The target is an ATP cone domain-containing protein from an unclassified Sphingobacterium: MLVKKYSGELVPFNSDSLRHSLTRSGANNEQVEKVYTQIKEKLFDGISTRELYQLAFEALKSQRNSFAARYSLKKHFVN

The starting binder is an antibody Fv: VH: QVQLQQSGAELVKPGASVKLSCKASGYTFTRYDIYWVKQRPGQGLEWIGEIITKNGETNFNEKFKSKATLTVDKSSSTAYMQLSSLTSEDSAVYYCTRIPSKSYWGQGTLVTVSA VL: DIQMTQSPASLSVSVGETVTITCRASENIKNSVAWYQQKQGKSPQLLVYAASYLADGVPSRFSGSGSGTQYSLKINSLQSEDFGSYYCQHLKKKVKTFGGGTKLEIK

A model of the two together, with the target as the first chain:
């Protein structure tokens, strides 16, 4: 599977590079694999690097919003 | 089942124009750019240009910039190439293709330019 | 634009032989190269992408290698169905130039 850079270059998709970038965004190993699985389901041959970034951003946001919502509910019940 | 179905053979006179079609099926048309390739009889492959199906932007081999015009109709999932000011040098098979790690090519359209 | 110089232009070989076809790029293309097979009267089919990745369904007797400006397609133990024309193409820039082709003929 290839990814299209803005330059027009087509390069192989590198799953380890994607996982590394997700880890640098602050995700732990469990979060990285969940986000990666979501991204992988939406990948297609020739996907642009811009679209790949958008998928990664939306997947990270989905994980954080879910965790934040559950944490808030638990805190209210305790208080 | 990804398929690129090209229009039928053309017999045209020098100086005329011709418009070739490439109808895509079996996938989301706007996710993949369409490339056009020329092959003269007994000769190799020449990359003509591409159209970014999502927004209609094009990139051309310099050799073909004034010869070819690329367009798309998203509603019919069809890419088009118009060749203008035809000469005998334009007699060739023309392919459309979608990229790149899974190879899908149209069957080719023969264009014959004859007086 | 990047030029791709492919050699040889033609090659006459027997079934069972090993064949190597080469492409030289006019600049470093960082493995952004594909190889295609075209049989007489047919559309081209992808064999190799990213210099060394085999396309789906391509027999393991085909292999790609190289780096920088020099790339090769190798066919081990040639089969009768392998005769035809072979092309390299760079995928490094927006304009994606082909090599001149190699016609592989039966001896």
């Amino acid at each position: 599977m290839l990814v299209k850079k803005y330059s027009g270059e087509l390069v192989p998709f590198n799953s380890d590079s994607l996982r590394h970038s997700l880890t640098r965004s602050g995700a732990n190993n469990e979060q990285v694999e969940k986000v990666y699985t979501q991204i992988k389901e939406k990948l297609f041959d020739g996907i642009s690097t811009r679209e790949l970034y958008q998928l990664a951003f939306e997947a990270l946001k989905s994980q954080r919003n879910s965790f934040a919502a559950r944490y808030s509910l638990k805190k209210h019940f305790v208080n | 089942q990804v398929q690129l179905q090209q229009s039928g053979a053309e017999l045209v006179k020098p100086g005329a124009s011709v418009k070739l079609s490439c109808k895509a099926s079996g996938y989301t048309f706007t996710r993949y750019d369409i490339y056009w390739v020329k092959q003269r009889p007994g000769q190799g492959l020449e990359w003509i240009g591409e159209i970014i199906t999502k927004n209609g932007e094009t990139n051309f081999n310099e050799k073909f910039k004034s010869k070819a015009t690329l367009t798309v109709d998203k509603s019919s999932s069809t890419a088009y190439m118009q060749l203008s000011s035809l000469t005998s040098e334009d007699s060739a098979v023309y392919y459309c293709t979608r990229i790149p790690s899974k190879s899908y090519w149209g069957q080719g359209t023969l264009v014959t330019v004859s007086a | 634009d990047i030029q791709m110089t492919q050699s040889p232009a033609s090659l006459s070989v027997s079934v069972g032989e090993t064949v190597t076809i080469t492409c030289r790029a006019s600049e470093n293309i960082k493995n952004s190269v594909a190889w295609y097979q075209q049989k007489q009267g047919k559309s081209p089919q992808l064999l190799v992408y990213a210099a060394s990745y085999l396309a789906d369904g391509v027999p393991s007797r085909f292999s790609g290698s190289g780096s920088g400006t020099q790339y090769s397609l190798k066919i081990n133990s040639l089969q009768s169905e392998d005769f035809g024309s072979y092309y390299c193409q760079h995928l490094k820039k927006k304009v994606k130039t082909f090599g001149g082709g190699t016609k592989l003929e039966i001896k």

The site comprises the target's N-terminal strands and their connecting loop, from Met1 to Pro12, and a second loop bearing Phe44 and Asp45. Binder residues are labelled VH or VL, and unlabelled residues belong to the target. Numbering runs sequentially along each chain rather than by an antibody scheme. All structures and binding effects described here are computed, and none is measured.

In the starting model, VH Asp33 and VH Glu50 form salt bridges with Lys4, VH Arg31 and VH Tyr32 lie against Phe44, and VH Ser101 hydrogen-bonds to Asp45. VL Leu91 pairs its backbone with that of Leu10, while other VL residues meet Met1, Leu2, Ser7, Gly8, Glu9 and Pro12.

The binder is first modified through VH R31I and E50L with VL Y49L and L91F, and its predicted affinity falls sharply. The mutations remove one salt bridge to Lys4 and the tyrosine that bonds to the Met1 backbone, and they alter the side chains against Phe44 and Leu10. The variant cannot be placed reliably on the target, so its new contacts are unknown. Putting leucine beside the charge of Lys4 is a plausible cost, but no mutation is isolated.

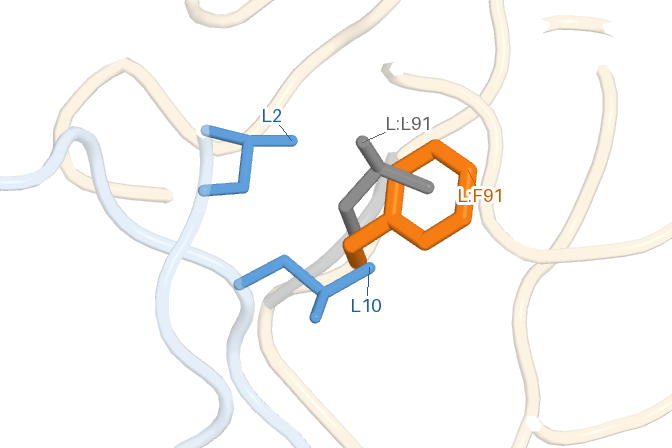
VL L91F is overlaid on the earlier pose near Leu2 and Leu10, with the old side chain gray, the new one orange and target residues blue. Throughout, dashed lines are the polar contacts of just the one model drawn; some don't hold up in repeat predictions, and the text doesn't count them.

The computed outcome for VH S101G with VL K30R and L91I, relative to the running best, is a large loss. VH Ser101 rests on Leu2 and holds Asp45 through both backbone and side chain, whereas VL Lys30 only grazes Glu9. No dependable complex emerges. Glycine may cost both the hydroxyl bond and loop rigidity, and a β-branched isoleucine could disturb the backbone pairing with Leu10.

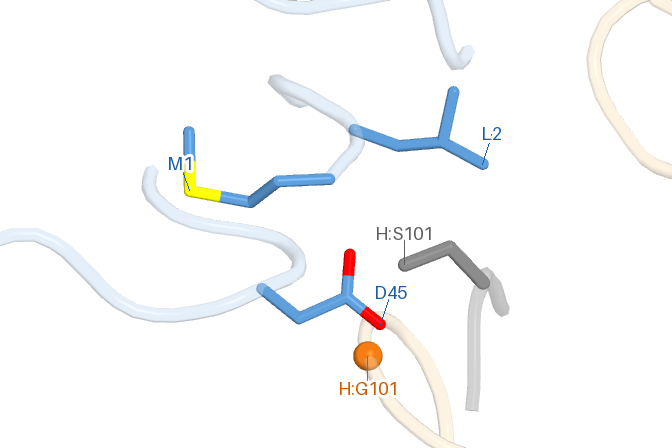
VH S101G is overlaid on the earlier pose beside Met1, Leu2 and Asp45.

With VH D33N and VL I29Y, the predicted affinity for the target falls. Asparagine keeps the shape of aspartate but lacks the charge needed for a salt bridge to Lys4. Tyrosine adds bulk where VL Ile29 hardly reaches Glu9. The binding mode is uncertain, so weaker attraction to Lys4 is only an inference.

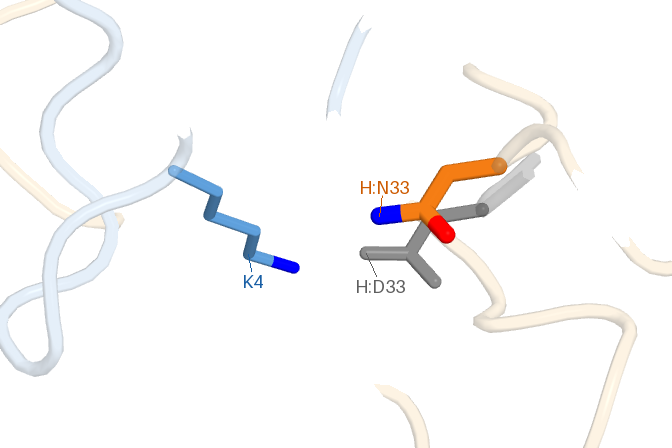
VH D33N is shown with Lys4.

Were the binder to take on VH I99K and VL S32Y, the expected result would be a loss of binding. VH Ile99 gives Leu10 a nonpolar neighbour, and VL Ser32 hydrogen-bonds to Glu9. Burying a charge at the first position or crowding the second with a ring could each be unfavorable, although the model is too uncertain to show either.

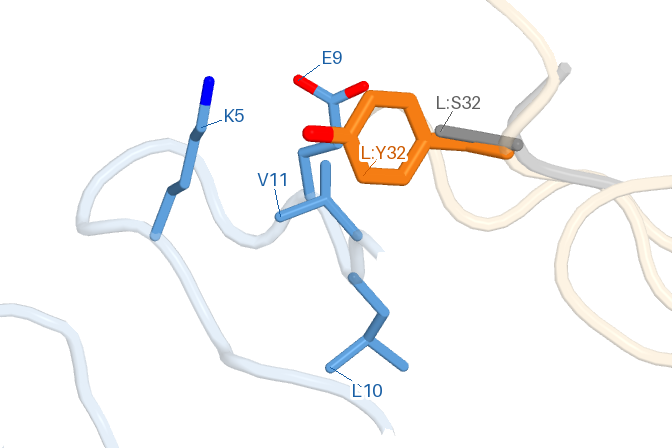
VL S32Y is overlaid on the earlier pose among Lys5, Glu9, Leu10 and Val11.

The variant with VH D33E and K102G plus VL L91F is predicted to bind more loosely than the running best. Glutamate retains the charge facing Lys4 but extends it by a methylene group. Glycine replaces a lysine that only brushes Asp45 and may loosen CDR-H3, while phenylalanine enlarges the side chain on Leu10. Without a trustworthy structure, these effects cannot be separated.

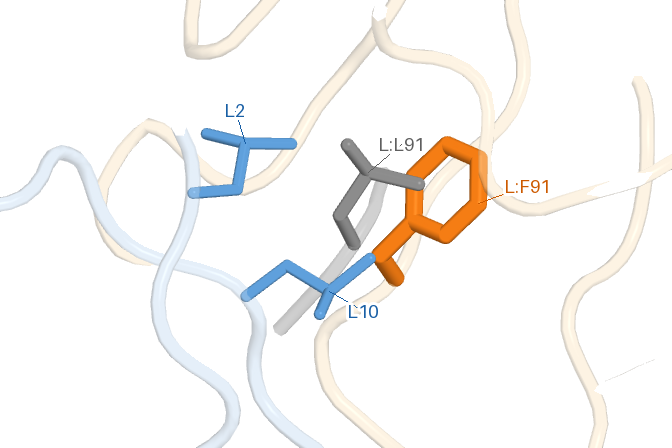
VL L91F is shown with Leu2 and Leu10.

Consider next VH D33E and I99N with VL S32L. Together they hurt predicted binding. The acid facing Lys4 is again lengthened, a nonpolar contact with Leu10 becomes polar, and the hydroxyl beside Glu9 disappears. The new contacts are unresolved. Both variants containing VH D33E fare worse, which hints that the reach of this acid matters, though each carries other mutations.

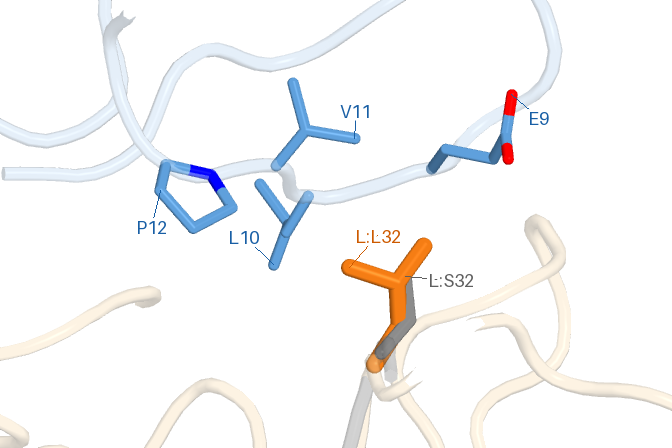
VL S32L is shown with Glu9, Leu10, Val11 and Pro12.

The binder is next modified through VH R31T, Y32K and Y35W, and its predicted affinity holds about steady. VH Thr31 still lies against Phe44. VH Lys32 gives up the tyrosine's contact with Phe44 but stays on Asp45 and adds a hydrogen bond to its backbone. VH Trp35 settles against Leu10, which the former tyrosine scarcely reached. These gains and losses may offset each other, and the starting design remains the running best.

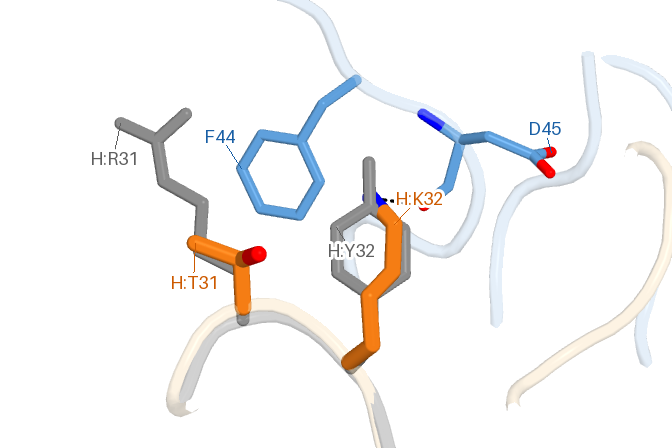
VH Y32K and R31T are shown with Phe44 and Asp45.

The computed outcome for VH Y32R and P100T, relative to the running best, is a gain. VH Arg32 preserves contact with Phe44 and hydrogen-bonds to the Asp45 backbone, as suits a long side chain with a polar tip. Whereas VH Pro100 lay on Leu2 and Leu10, the threonine sits against Asp45. Elsewhere, VH Tyr35 gains a hydrogen bond to Lys4, and VL Tyr49 loses its bond to Met1. Closer engagement of the Asp45 loop may explain the gain, though neither mutation is tested alone. Both are carried forward.

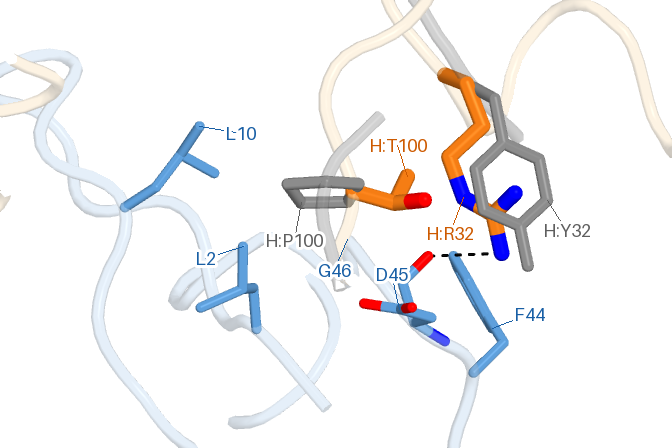
VH Y32R and P100T are shown with Leu2, Leu10, Phe44, Asp45 and Gly46.

With VH R32Y, D33G, Y35M and T100N, the predicted affinity falls steeply. Two mutations replace the newly adopted residues at the Asp45 loop. The other two deprive Lys4 of its salt bridge from VH Asp33 and its hydrogen bond from VH Tyr35. No reliable arrangement is found, but disturbing both parts of the site at once could account for the size of the loss.

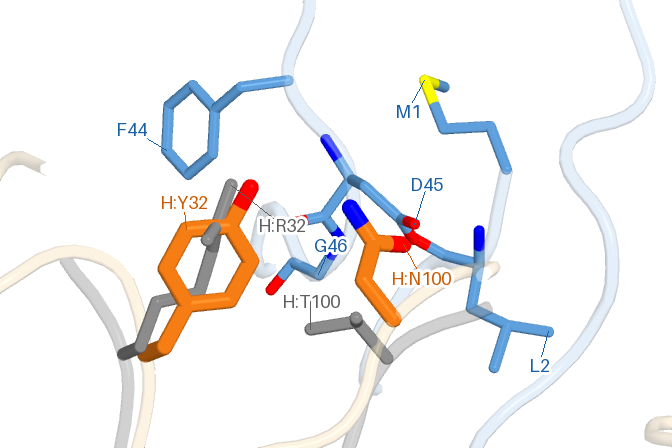
VH T100N and R32Y are overlaid on the earlier pose near Met1, Leu2, Phe44, Asp45 and Gly46.

Were the binder to take on VL S32H, A50T and L91Y, the expected result would be a large loss of binding. The original residues meet Glu9, Pro12 and Leu10, respectively, and every replacement is larger. Their combined bulk may hold VL away from the strand with which it pairs, although the variant's placement is too doubtful to confirm this.

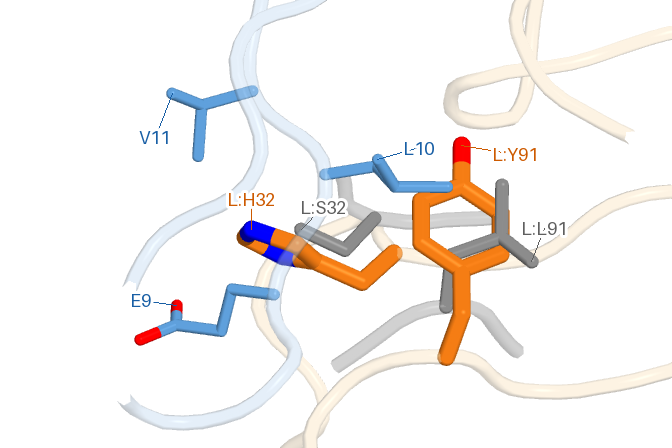
VL S32H and L91Y are shown with Glu9, Leu10 and Val11.

The variant with VH D33I and VL Y49R is predicted to bind more loosely than the running best. VH Ile33 exchanges the Lys4 salt bridge for contact with Leu10 and Asp45, and VL Arg49 finds no lasting partner where tyrosine covered Leu2. The binder shifts, so that VH Arg31 and VH Arg32 both leave Phe44. The former bonds to the backbones of Glu41 and Asp45, and the latter trades its bond to the Asp45 backbone for a salt bridge with that residue. These new polar contacts apparently do not repay what is lost.

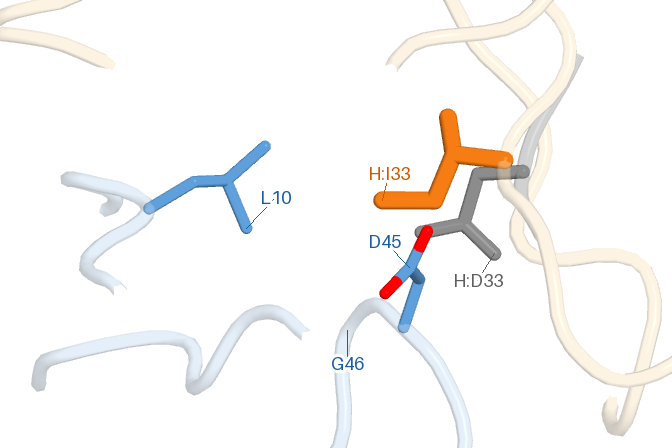
VH D33I is shown with Leu10, Asp45 and Gly46, with the earlier binder overlaid on the new pose.

Consider next VL S32T, L91F, K93S and K96R. Together they help predicted binding. VL Phe91 keeps both the backbone pairing and the side-chain contact with Leu10. VL Thr32 loses the bond to Glu9 and only skims Leu10 and Val11, while VL Ser93, like the lysine before it, hardly meets Ser7 and Gly8. VL Arg96 retains the bond to the Gly8 backbone but leaves Leu10 and brings its positive charge near Lys4. Contacts of VH Arg32 with Phe44 and VH Ile99 with Leu10 also lapse, as does the bond from VH Tyr35 to Lys4.

These contacts do not readily explain the gain. The phenyl ring may cover Leu10 well, but VL L91F also occurs in two losing variants, so any benefit depends on context or can be outweighed. All four mutations are carried forward.

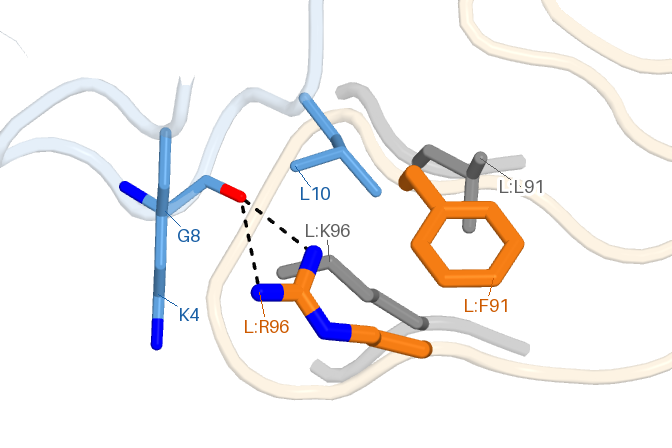
VL L91F and K96R are shown with Lys4, Gly8 and Leu10.

The binder is then modified through VH Y27F, T30L and R32L, and its predicted affinity rises. VH positions 27 and 30 make no persistent contact with the target before or after, and VH Leu32 relinquishes the arginine's hold on Asp45. VH Arg98 now hydrogen-bonds to the Asp45 backbone instead. The benefit may therefore be indirect, perhaps through a repacking of CDR-H1 that lets CDR-H3 supply this bond. All three mutations join the running best.

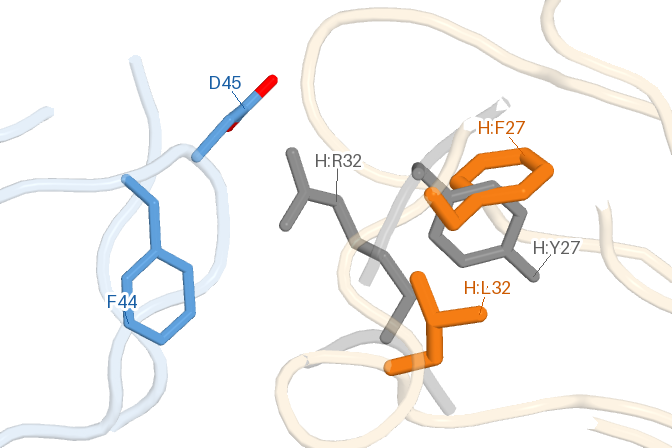
VH R32L and Y27F are shown with Phe44 and Asp45.

The computed outcome for VH R31L, T100Y and S101N, relative to the running best, is a large loss. In the running best, VH Arg31 lies on Phe44, and both VH Thr100 and VH Ser101 hydrogen-bond to Asp45. The variant has no well-defined binding mode. A reasonable inference is that small hydroxyl side chains fit around this carboxylate in a way that the larger pair cannot reproduce.

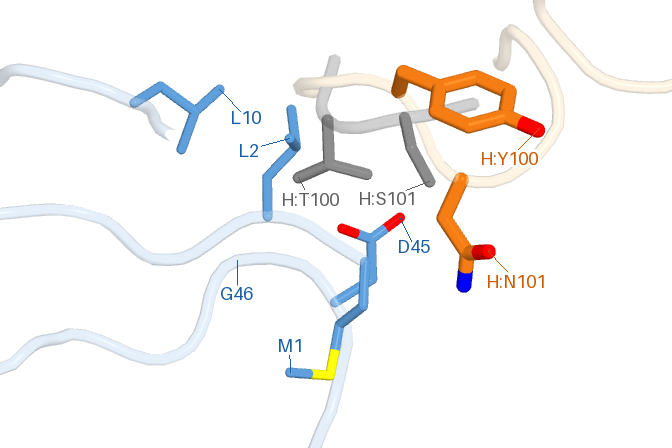
VH S101N and T100Y are overlaid on the earlier pose near Met1, Leu2, Leu10, Asp45 and Gly46.

With VH I52Q and VL Y49R, the predicted affinity falls sharply. VH position 52 stays at the margin of Lys4, while VL Arg49 only grazes Leu2, against which the tyrosine rested. VL Ala50 and VL Tyr53 both lose Pro12, although VL Thr32 gains contact with Glu9. Both variants containing VL Y49R fare worse, which suggests that this nonpolar patch prefers a ring to a charged group.

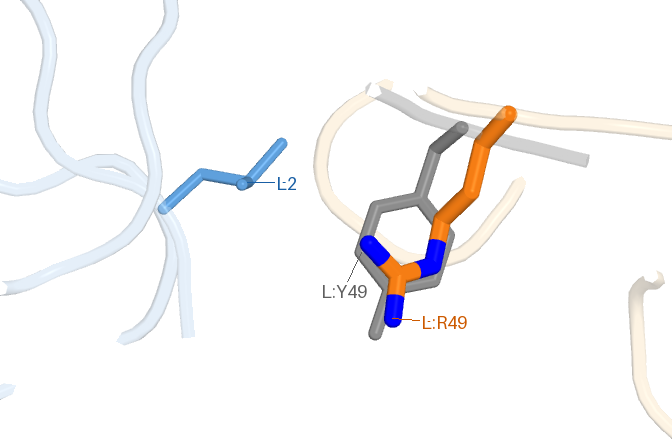
VL Y49R is shown with Leu2.

The best design overall carries VH Y27F, T30L, Y32L and P100T with VL S32T, L91F, K93S and K96R. It is predicted to bind far better than the starting design, and its interface is modelled with moderate confidence.

Its sequence is: VH: QVQLQQSGAELVKPGASVKLSCKASGFTFLRLDIYWVKQRPGQGLEWIGEIITKNGETNFNEKFKSKATLTVDKSSSTAYMQLSSLTSEDSAVYYCTRITSKSYWGQGTLVTVSA VL: DIQMTQSPASLSVSVGETVTITCRASENIKNTVAWYQQKQGKSPQLLVYAASYLADGVPSRFSGSGSGTQYSLKINSLQSEDFGSYYCQHFKSKVRTFGGGTKLEIK

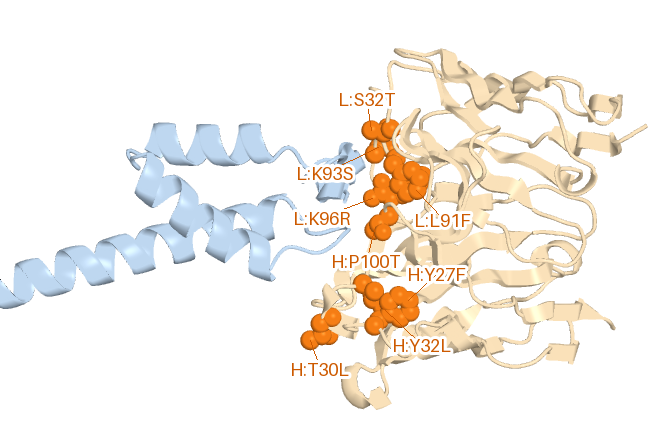
The final complex is shown with the target pale blue, the binder pale orange and the side chains that differ from the start as orange spheres.

The predictions favor a binder that engages Lys4, Asp45 and the strand around Leu10 together. Lys4 is best served by the acids VH Asp33 and VH Glu50. Asp45 suits small hydroxyl residues at VH 100 and 101, with a donor such as VH Arg98 for its backbone. VL 91 pairs with the Leu10 backbone and accommodates leucine or, in a suitable setting, phenylalanine, while lysine or arginine at VL 96 bonds to the Gly8 backbone. Around this core, the models favor VL Tyr49 on Leu2 and VL Ala50 and VL Tyr53 on Pro12. VH 31 and 32, near Phe44, accept more varied side chains.

The predictions disfavor removing either acid facing Lys4 or lengthening VH Asp33, placing polar residues at VH 99, enlarging VH 100 and 101, putting glycine at VH 101, exceeding the size of threonine at VL 32, and introducing arginine at VL 49. Because every variant combines mutations, each of these preferences is an inference from grouped changes.